# Side-chain preferences at a nanobody interface with HigB

The starting design is a 123-residue nanobody that lies across the strands of HigB, an mRNA interferase from Pseudomonadota, and reaches into the adjoining loops.

Target sequence: MHLISNKALLDFSARQPAARIPLQTWRKAIETRSFVNYADIKNVFNATDRVGDYYIFGIGGNKYRVITWINFIQQKVYVRHVFTHQEYNKWKP

Starting design: QLQLQESGPGLVKPSETLSLTCTVSGGSVSSRFAAWGWIRQPPGKGLEWIGHIFVGEDPDYNPSLENRVTISVDTSKNQFSLKLSSVTAADTAVYYCARLRSFDLPDQGFSVRGQGTLVTVSS

Predicted complex (target, then binder):
Amino acid sequence: MHLISNKALLDFSARQPAARIPLQTWRKAIETRSFVNYADIKNVFNATDRVGDYYIFGIGGNKYRVITWINFIQQKVYVRHVFTHQEYNKWKP
Amino acid sequence: QLQLQESGPGLVKPSETLSLTCTVSGGSVSSRFAAWGWIRQPPGKGLEWIGHIFVGEDPDYNPSLENRVTISVDTSKNQFSLKLSSVTAADTAVYYCARLRSFDLPDQGFSVRGQGTLVTVSS
């Protein structure tokens, strides 16, 4: 899928340096695969949740959350937020 | 609470531009994280995704329509719009504005939608 954008991951990694490697590993896993639906995502990323309009990826053993909006028809993944666990617990979608 | 309403001409001549507006009430179009979009249903056919926009970002369009479609947002009026140029009879459909969720099929993509407006392309 095409990720829009890696800049959101890099900006978060600048304030959370320990997130850089796990987030870049996740990005590469997304960009090297095609997923056709939520079940297909869960086969690779079993800690993925669907909440409201979004898919939420658990990264780094639940330390980080990537909030995404996905168009499966166009194979595009939009990064809407990147949170620490604490930031995610305060977020209202 | 959140409500969407389509407005615009119900009849458009071939080769002209179809122009629709969606008015958002009970919420703000300026929510940076909401996808605002257009979906249509031609008579006797399934739903077709036209495109969507996140406010402050470039719109994204169905490749089959992208040469003819423009989606824009007017935050001062709490509205977003569709323009589809060079229309033919094949563009006759019920047009819906919506807040879109992540989707694999167009009918799965509505989180909130308008009631729909029929646009007929005829001379």
């Amino acid at each position: 899928m095409h990720l829009i954008s890696n800049k959101a991951l890099l900006d978060f990694s600048a304030r959370q340096p320990a997130a850089r490697i796990p987030l870049q590993t996740w990005r590469k896993a997304i960009e090297t695969r095609s997923f056709v639906n939520y079940a297909d995502i869960k086969n690779v990323f079993n800690a993925t949740d669907r909440v409201g309009d979004y898919y939420i990826f658990g990264i780094g053993g639940n330390k980080y959350r990537v909030i995404t909006w996905i168009n499966f028809i166009q194979q595009k993944v939009y990064v809407r937020h990147v949170f620490t666990h604490q930031e995610y617990n305060k977020w209202k979608p | 609470q959140l409500q969407l309403q389509e407005s615009g001409p119900g009849l458009v001549k071939p080769s002209e531009t179809l122009s629709l507006t969606c008015t958002v009430s009970g919420g703000s179009v300026s929510s940076r994280f909401a996808a605002w979009g257009w979906i249509r249903q031609p008579p006797g056919k399934g739903l077709e995704w036209i495109g969507h926009i996140f406010v402050g970002e470039d719109p994204d369009y169905n490749p089959s329509l992208e040469n003819r479609v423009t989606i824009s947002v007017d935050t001062s009026k709490n509205q977003f719009s569709l323009k589809l140029s060079s229309v033919t009879a094949a563009d006759t459909a019920v047009y819906y504005c919506a807040r879109l969720r992540s989707f694999d099929l167009p009918d799965q993509g509505f989180s909130v939608r308008g009631q729909g407006t029929l646009v007929t392309v005829s001379s």

Residues are numbered sequentially along each chain, not by an antibody scheme. The binder's CDR1 meets target Y54, R80 and H81, while CDR2 covers W69 and Y78 and forms salt bridges with K76 and R80. CDR3 pairs its backbone with that of target D53, I70 and F72. All structures and binding outcomes here are computed rather than measured. Each variant is compared with the template, the best design up to that point.

## The target's strand face

The first variant is F54Y+F103N. Binder F54 rests on target W69, Y78 and R80, and binder F103 against W69, N71 and I73. With both swaps, modelled binding drops sharply. No reliable pose emerges; added polarity at these packing sites may be responsible, but this variant cannot apportion the loss.

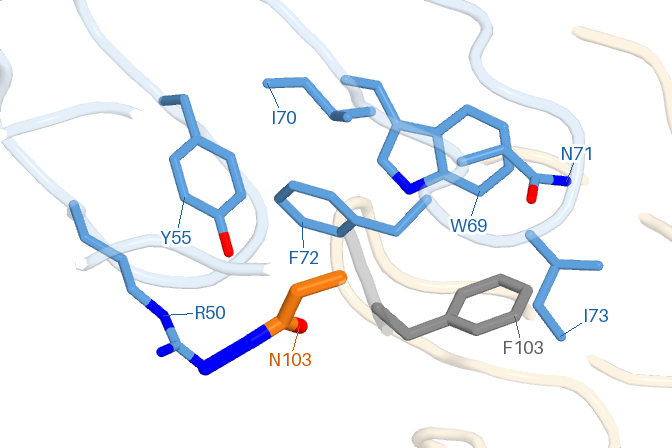
F103N with target W69, N71 and I73, showing the old side chain in gray, the new in orange and target residues in blue. These views use one predicted model apiece and draw its polar contacts as dashes; some don't hold up in repeat predictions, and the text doesn't count them.

D60Y replaces a CDR2 aspartate that pairs with target K76 and hydrogen-bonds to Y78. Predicted affinity decreases greatly relative to the template. The pose is uncertain, but tyrosine cannot supply the salt bridge and may be too bulky.

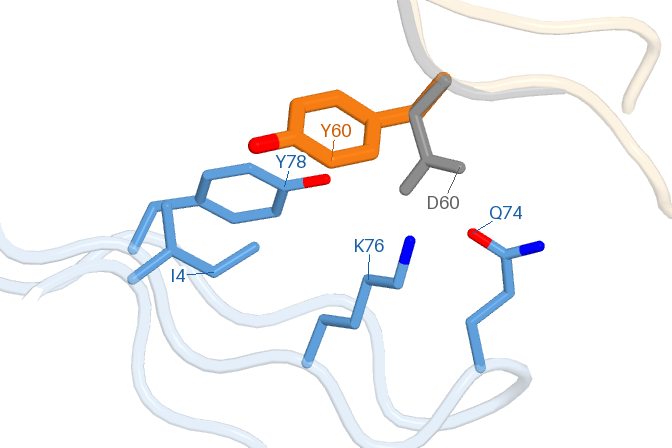
D60Y, laid onto the earlier design's pose, with target Q74, K76 and Y78.

F33S alters a CDR1 residue whose ring touches target H81 and whose backbone bonds to Y54. After this swap, the binder is expected to bind about as before, and the template stays. Serine keeps the backbone bond, and both it and binder R99 gain hydrogen bonds to target Y54, perhaps offsetting the lost packing.

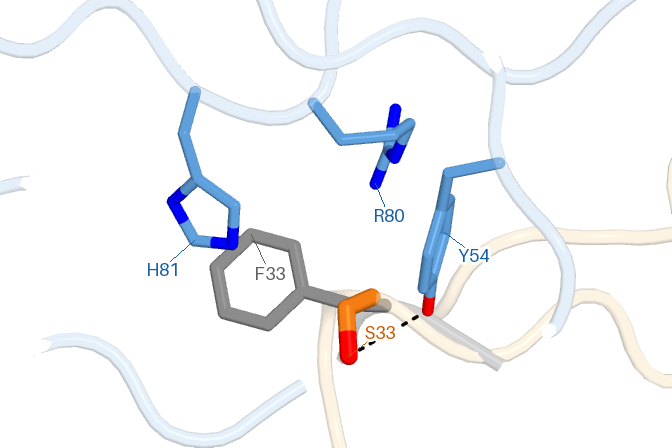
F33S beside target Y54, R80 and H81.

S102T adds a methyl group to a CDR3 serine that nestles against target Y55 and I70 and bonds to the backbone of D53 and I70. The template is predicted to remain the better binder. The variant has no dependable pose; since threonine retains a hydroxyl, crowding is the likelier cause.

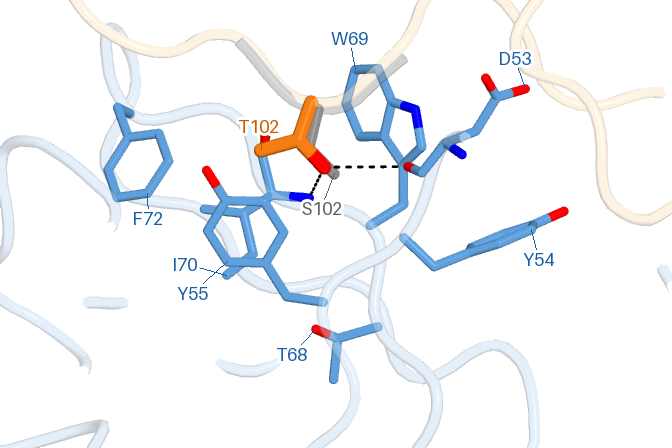
S102T among target D53, Y55 and I70.

F54Y, now alone, adds a hydroxyl to the ring lying on target W69, Y78 and R80. Computed binding deteriorates severely, leaving no trustworthy pose. This swap therefore suffices for a large loss, possibly because the site cannot accommodate a polar ring tip.

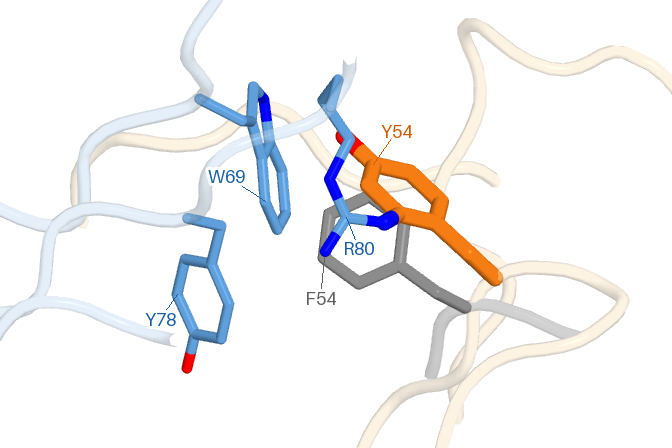
F54Y with target W69, Y78 and R80.

F33L returns to the CDR1 ring beside target H81. With leucine there, modelled binding rises markedly, and the variant becomes the template. L33 touches target R80 as well as H81 and keeps its backbone bond to Y54, to which binder R99 also gains a hydrogen bond. That R99 bond appears with serine too, so leucine's fit is the more plausible source of the gain.

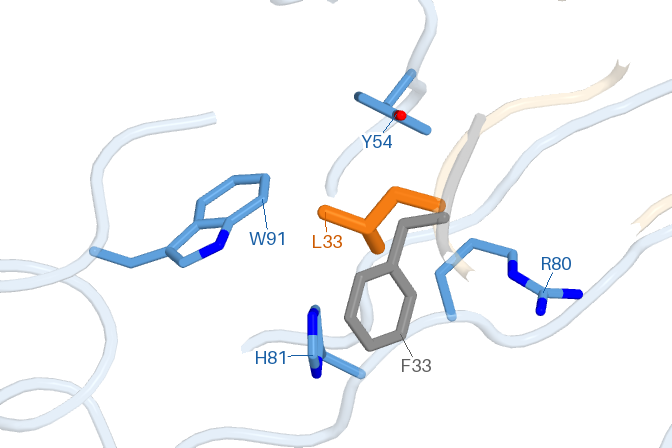
F33L amid target Y54, R80, H81 and W91.

## The rim and the CDR3 loop

Y61D changes a CDR2 residue that only grazes target Q74 in this template. Predicted affinity is maintained, and the swap is not carried forward. The backbone of binder D61 and its neighbour D60 both hydrogen-bond to target Q74, apparently for little net benefit.

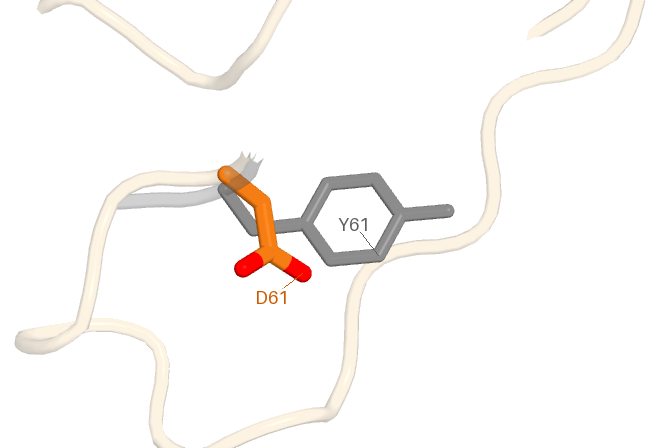
Y61D, with no target residue near enough to draw.

L105A shortens a CDR3 side chain that has no stable contact with the target. After the swap, the binder is expected to bind more tightly, and A105 joins the template. Alanine brushes target I73, and binder D104 now rests against target N37, suggesting that a smaller residue lets the loop settle closer.

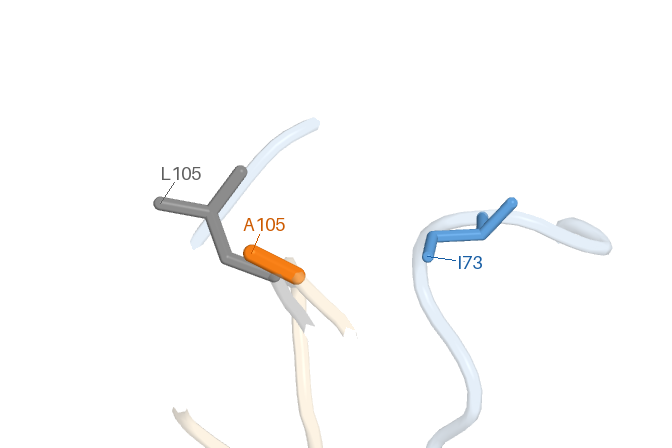
L105A near target I73.

Q108I changes another CDR3 residue without a consistent target partner. If it is made, the template remains the better binder by prediction. Isoleucine finds no partner either, but contacts shift elsewhere. Binder D104 leaves target N37 for R50 and the Y38 backbone, binder Y61 replaces P63 at target Q74, and binder F103 loses its backbone bond to target F72. The exchange may cost more than it returns.

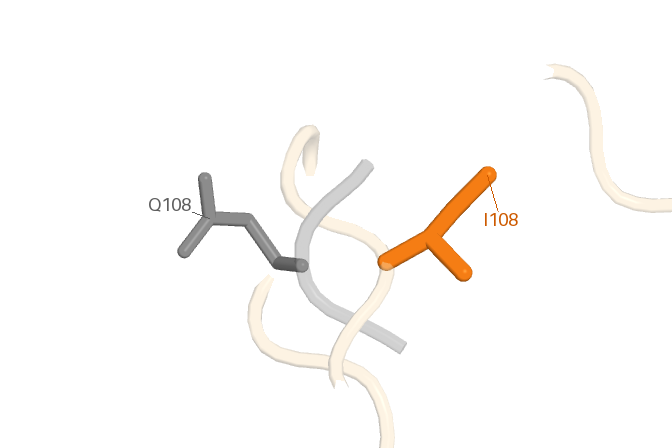
Q108I, with no target residue within drawing range.

S102I places a branched hydrocarbon where serine bonds to the backbone of target D53 and I70. Computed binding deteriorates greatly. No pose is reliable, but added bulk together with a missing hydroxyl would explain a larger loss than with threonine.

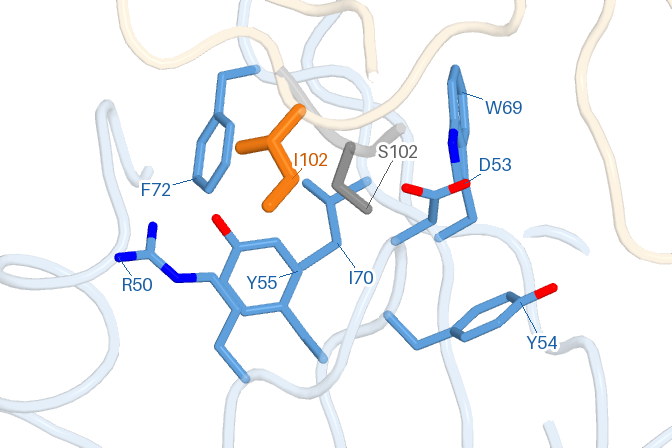
S102I with target D53, Y55 and I70.

D58S+P106E combines a CDR2 position lacking steady target contact with a CDR3 proline that leans on target I73. Modelled binding holds steady, and the template is unchanged. Neither new residue engages the target consistently, although binder D107 gains a salt bridge to target R50 that may compensate for the proline contact.

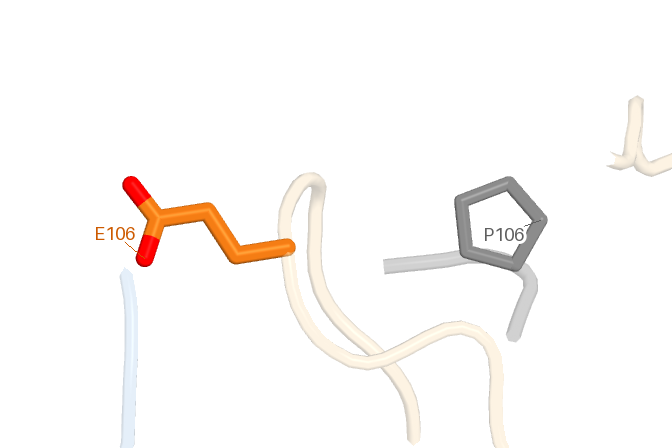
P106E, with the old binder laid onto the new pose and no target residue close enough to show.

## Around target W69 and D53

F54H+F103V replaces the binder's phenylalanines on target W69, which also reach Y78 and R80, and N71 and I73, respectively. Predicted affinity decreases steeply against the template. No convincing pose results. Reduced hydrophobic packing is a reasonable explanation, though neither swap is isolated.

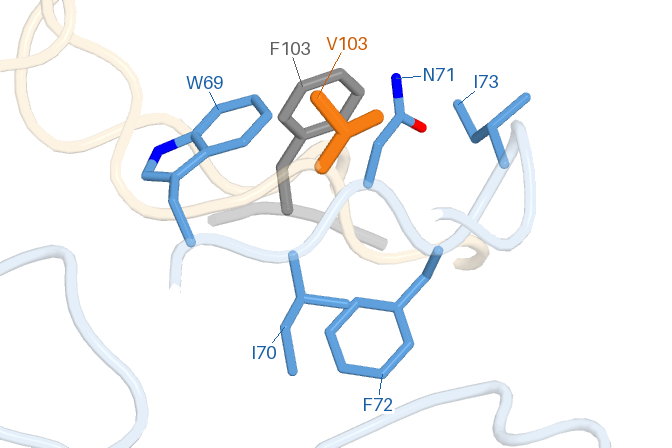
F103V beside target W69, N71 and I73.

R101N exchanges a CDR3 arginine lying against target D53. Afterwards, the binder is expected to bind more loosely. Asparagine still touches D53, but binder D104 loses target N37, and binder Y61 takes over from P63 at target Q74. Removing a positive charge beside the aspartate may contribute to the loss.

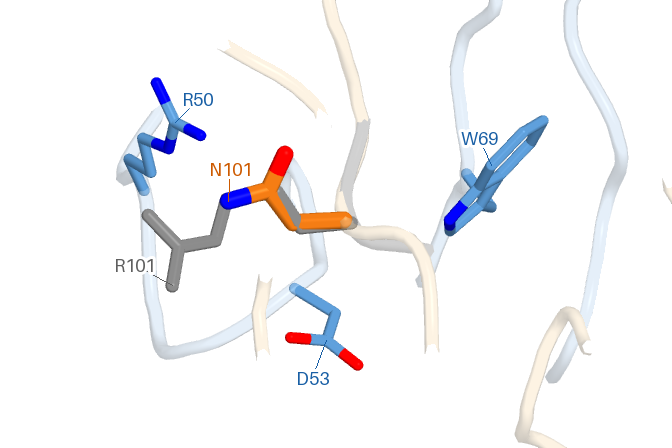
R101N with target R50, D53 and W69.

D60Q+S102W alters both the binder's partner for target K76 and its serine against target Y55 and I70. The template is predicted to be much the better binder. The variant cannot be placed with confidence. A lost salt bridge and an overfilled serine site would each fit earlier variants, but their shares are unknown.

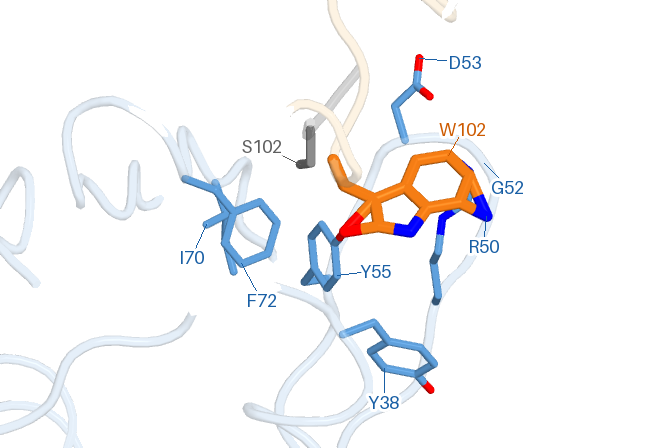
S102W among target D53, Y55, I70 and F72.

## CDR3 and the target's loops

P106E+Q108I replaces the binder's proline on target I73 and its glutamine without a steady partner. Computed binding improves substantially, and both swaps enter the template. E106 makes no lasting target contact and I108 only skims I73, so the contacts do not explain the gain. Because Q108I alone is unfavorable and P106E is neutral alongside D58S, the swaps may depend on each other, perhaps through loop shape.

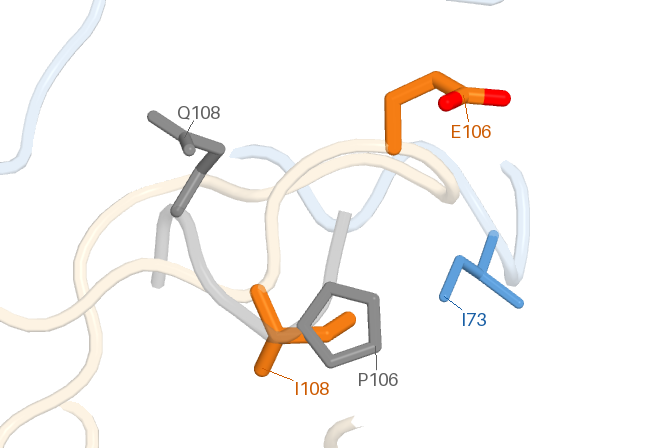
P106E+Q108I near target I73, with the old binder laid onto the new pose.

F103L replaces the CDR3 ring spanning target W69, N71 and I73. With this swap, modelled binding drops. Leucine preserves the backbone pairing but no longer reaches I73, and binder D104 loses target N37 and F72. New bonds from binder Y61 to target Q74 and from binder R101 to target D53 seem insufficient to replace that packing.

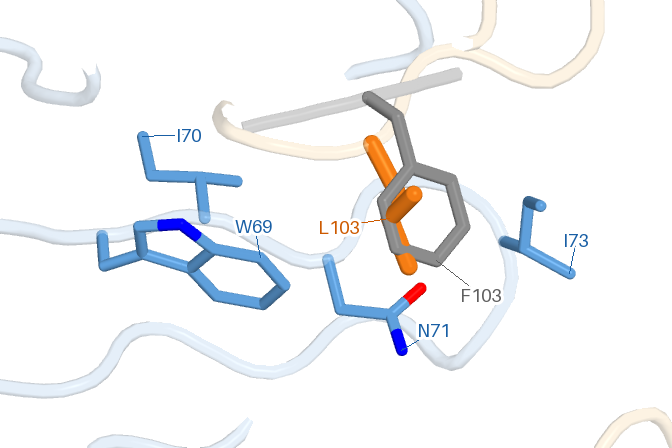
F103L with target W69, I70, N71 and I73.

S111D changes a CDR3 serine that hydrogen-bonds to target D53. Relative to the template, predicted affinity decreases. The new aspartate touches D53 without that bond, and the neighbouring negative charges probably repel.

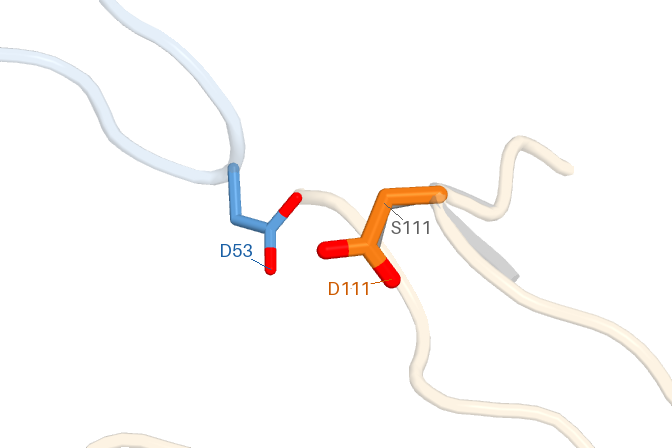
S111D next to target D53.

D104K reverses the charge of a CDR3 residue resting on target N37 and F72. After the swap, the binder is expected to hold the target more loosely. Lysine keeps F72 but loses N37. Binder L33, R101 and A105 gain interactions with target W91, D53 and I73, respectively, so the contacts give no clear explanation, though aspartate may simply fit this edge better.

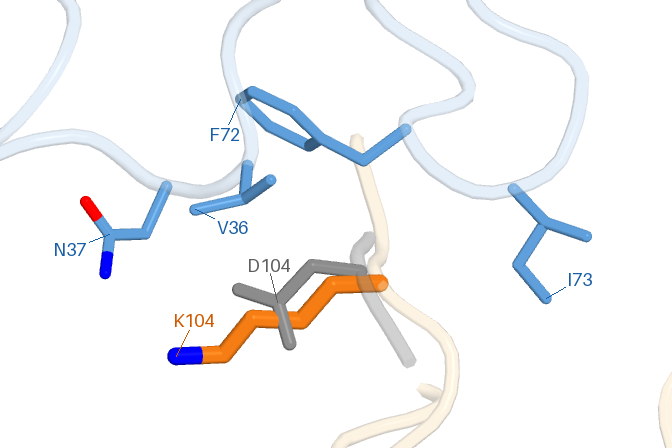
D104K with target V36, N37, F72 and I73.

## What HigB asks of a binder

The best design overall carries F33L+L105A+P106E+Q108I and is predicted to bind far better than the starting design, with a confidently modelled interface.

Final design: QLQLQESGPGLVKPSETLSLTCTVSGGSVSSRLAAWGWIRQPPGKGLEWIGHIFVGEDPDYNPSLENRVTISVDTSKNQFSLKLSSVTAADTAVYYCARLRSFDAEDIGFSVRGQGTLVTVSS

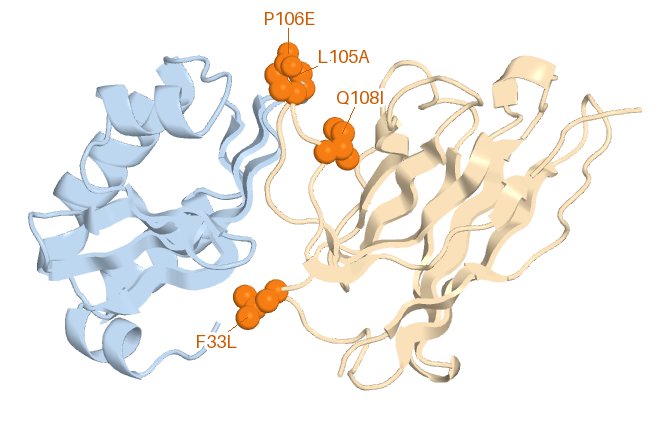
The whole final complex, with the target pale blue, the binder pale orange and side chains that differ from the start as orange spheres.

The predictions favor phenylalanine at binder positions 54 and 103, packed around target W69, and a small serine at 102, where CDR3 pairs with the target's backbone. Around this core they favor complementary polar residues: aspartate at 60 for target K76 and Y78, arginine at 101 and serine at 111 for target D53, and aspartate over lysine at 104. Leucine at binder position 33 suits target R80 and H81 better than phenylalanine or serine does. In CDR3 the preference is for alanine at 105 and for glutamate at 106 together with isoleucine at 108, although none of these makes much direct contact.

The same predictions argue against enlarging binder residue 102, putting a polar ring at 54, shrinking 103, removing the charge at 60, placing an acid beside target D53, or introducing isoleucine at 108 while proline remains at 106.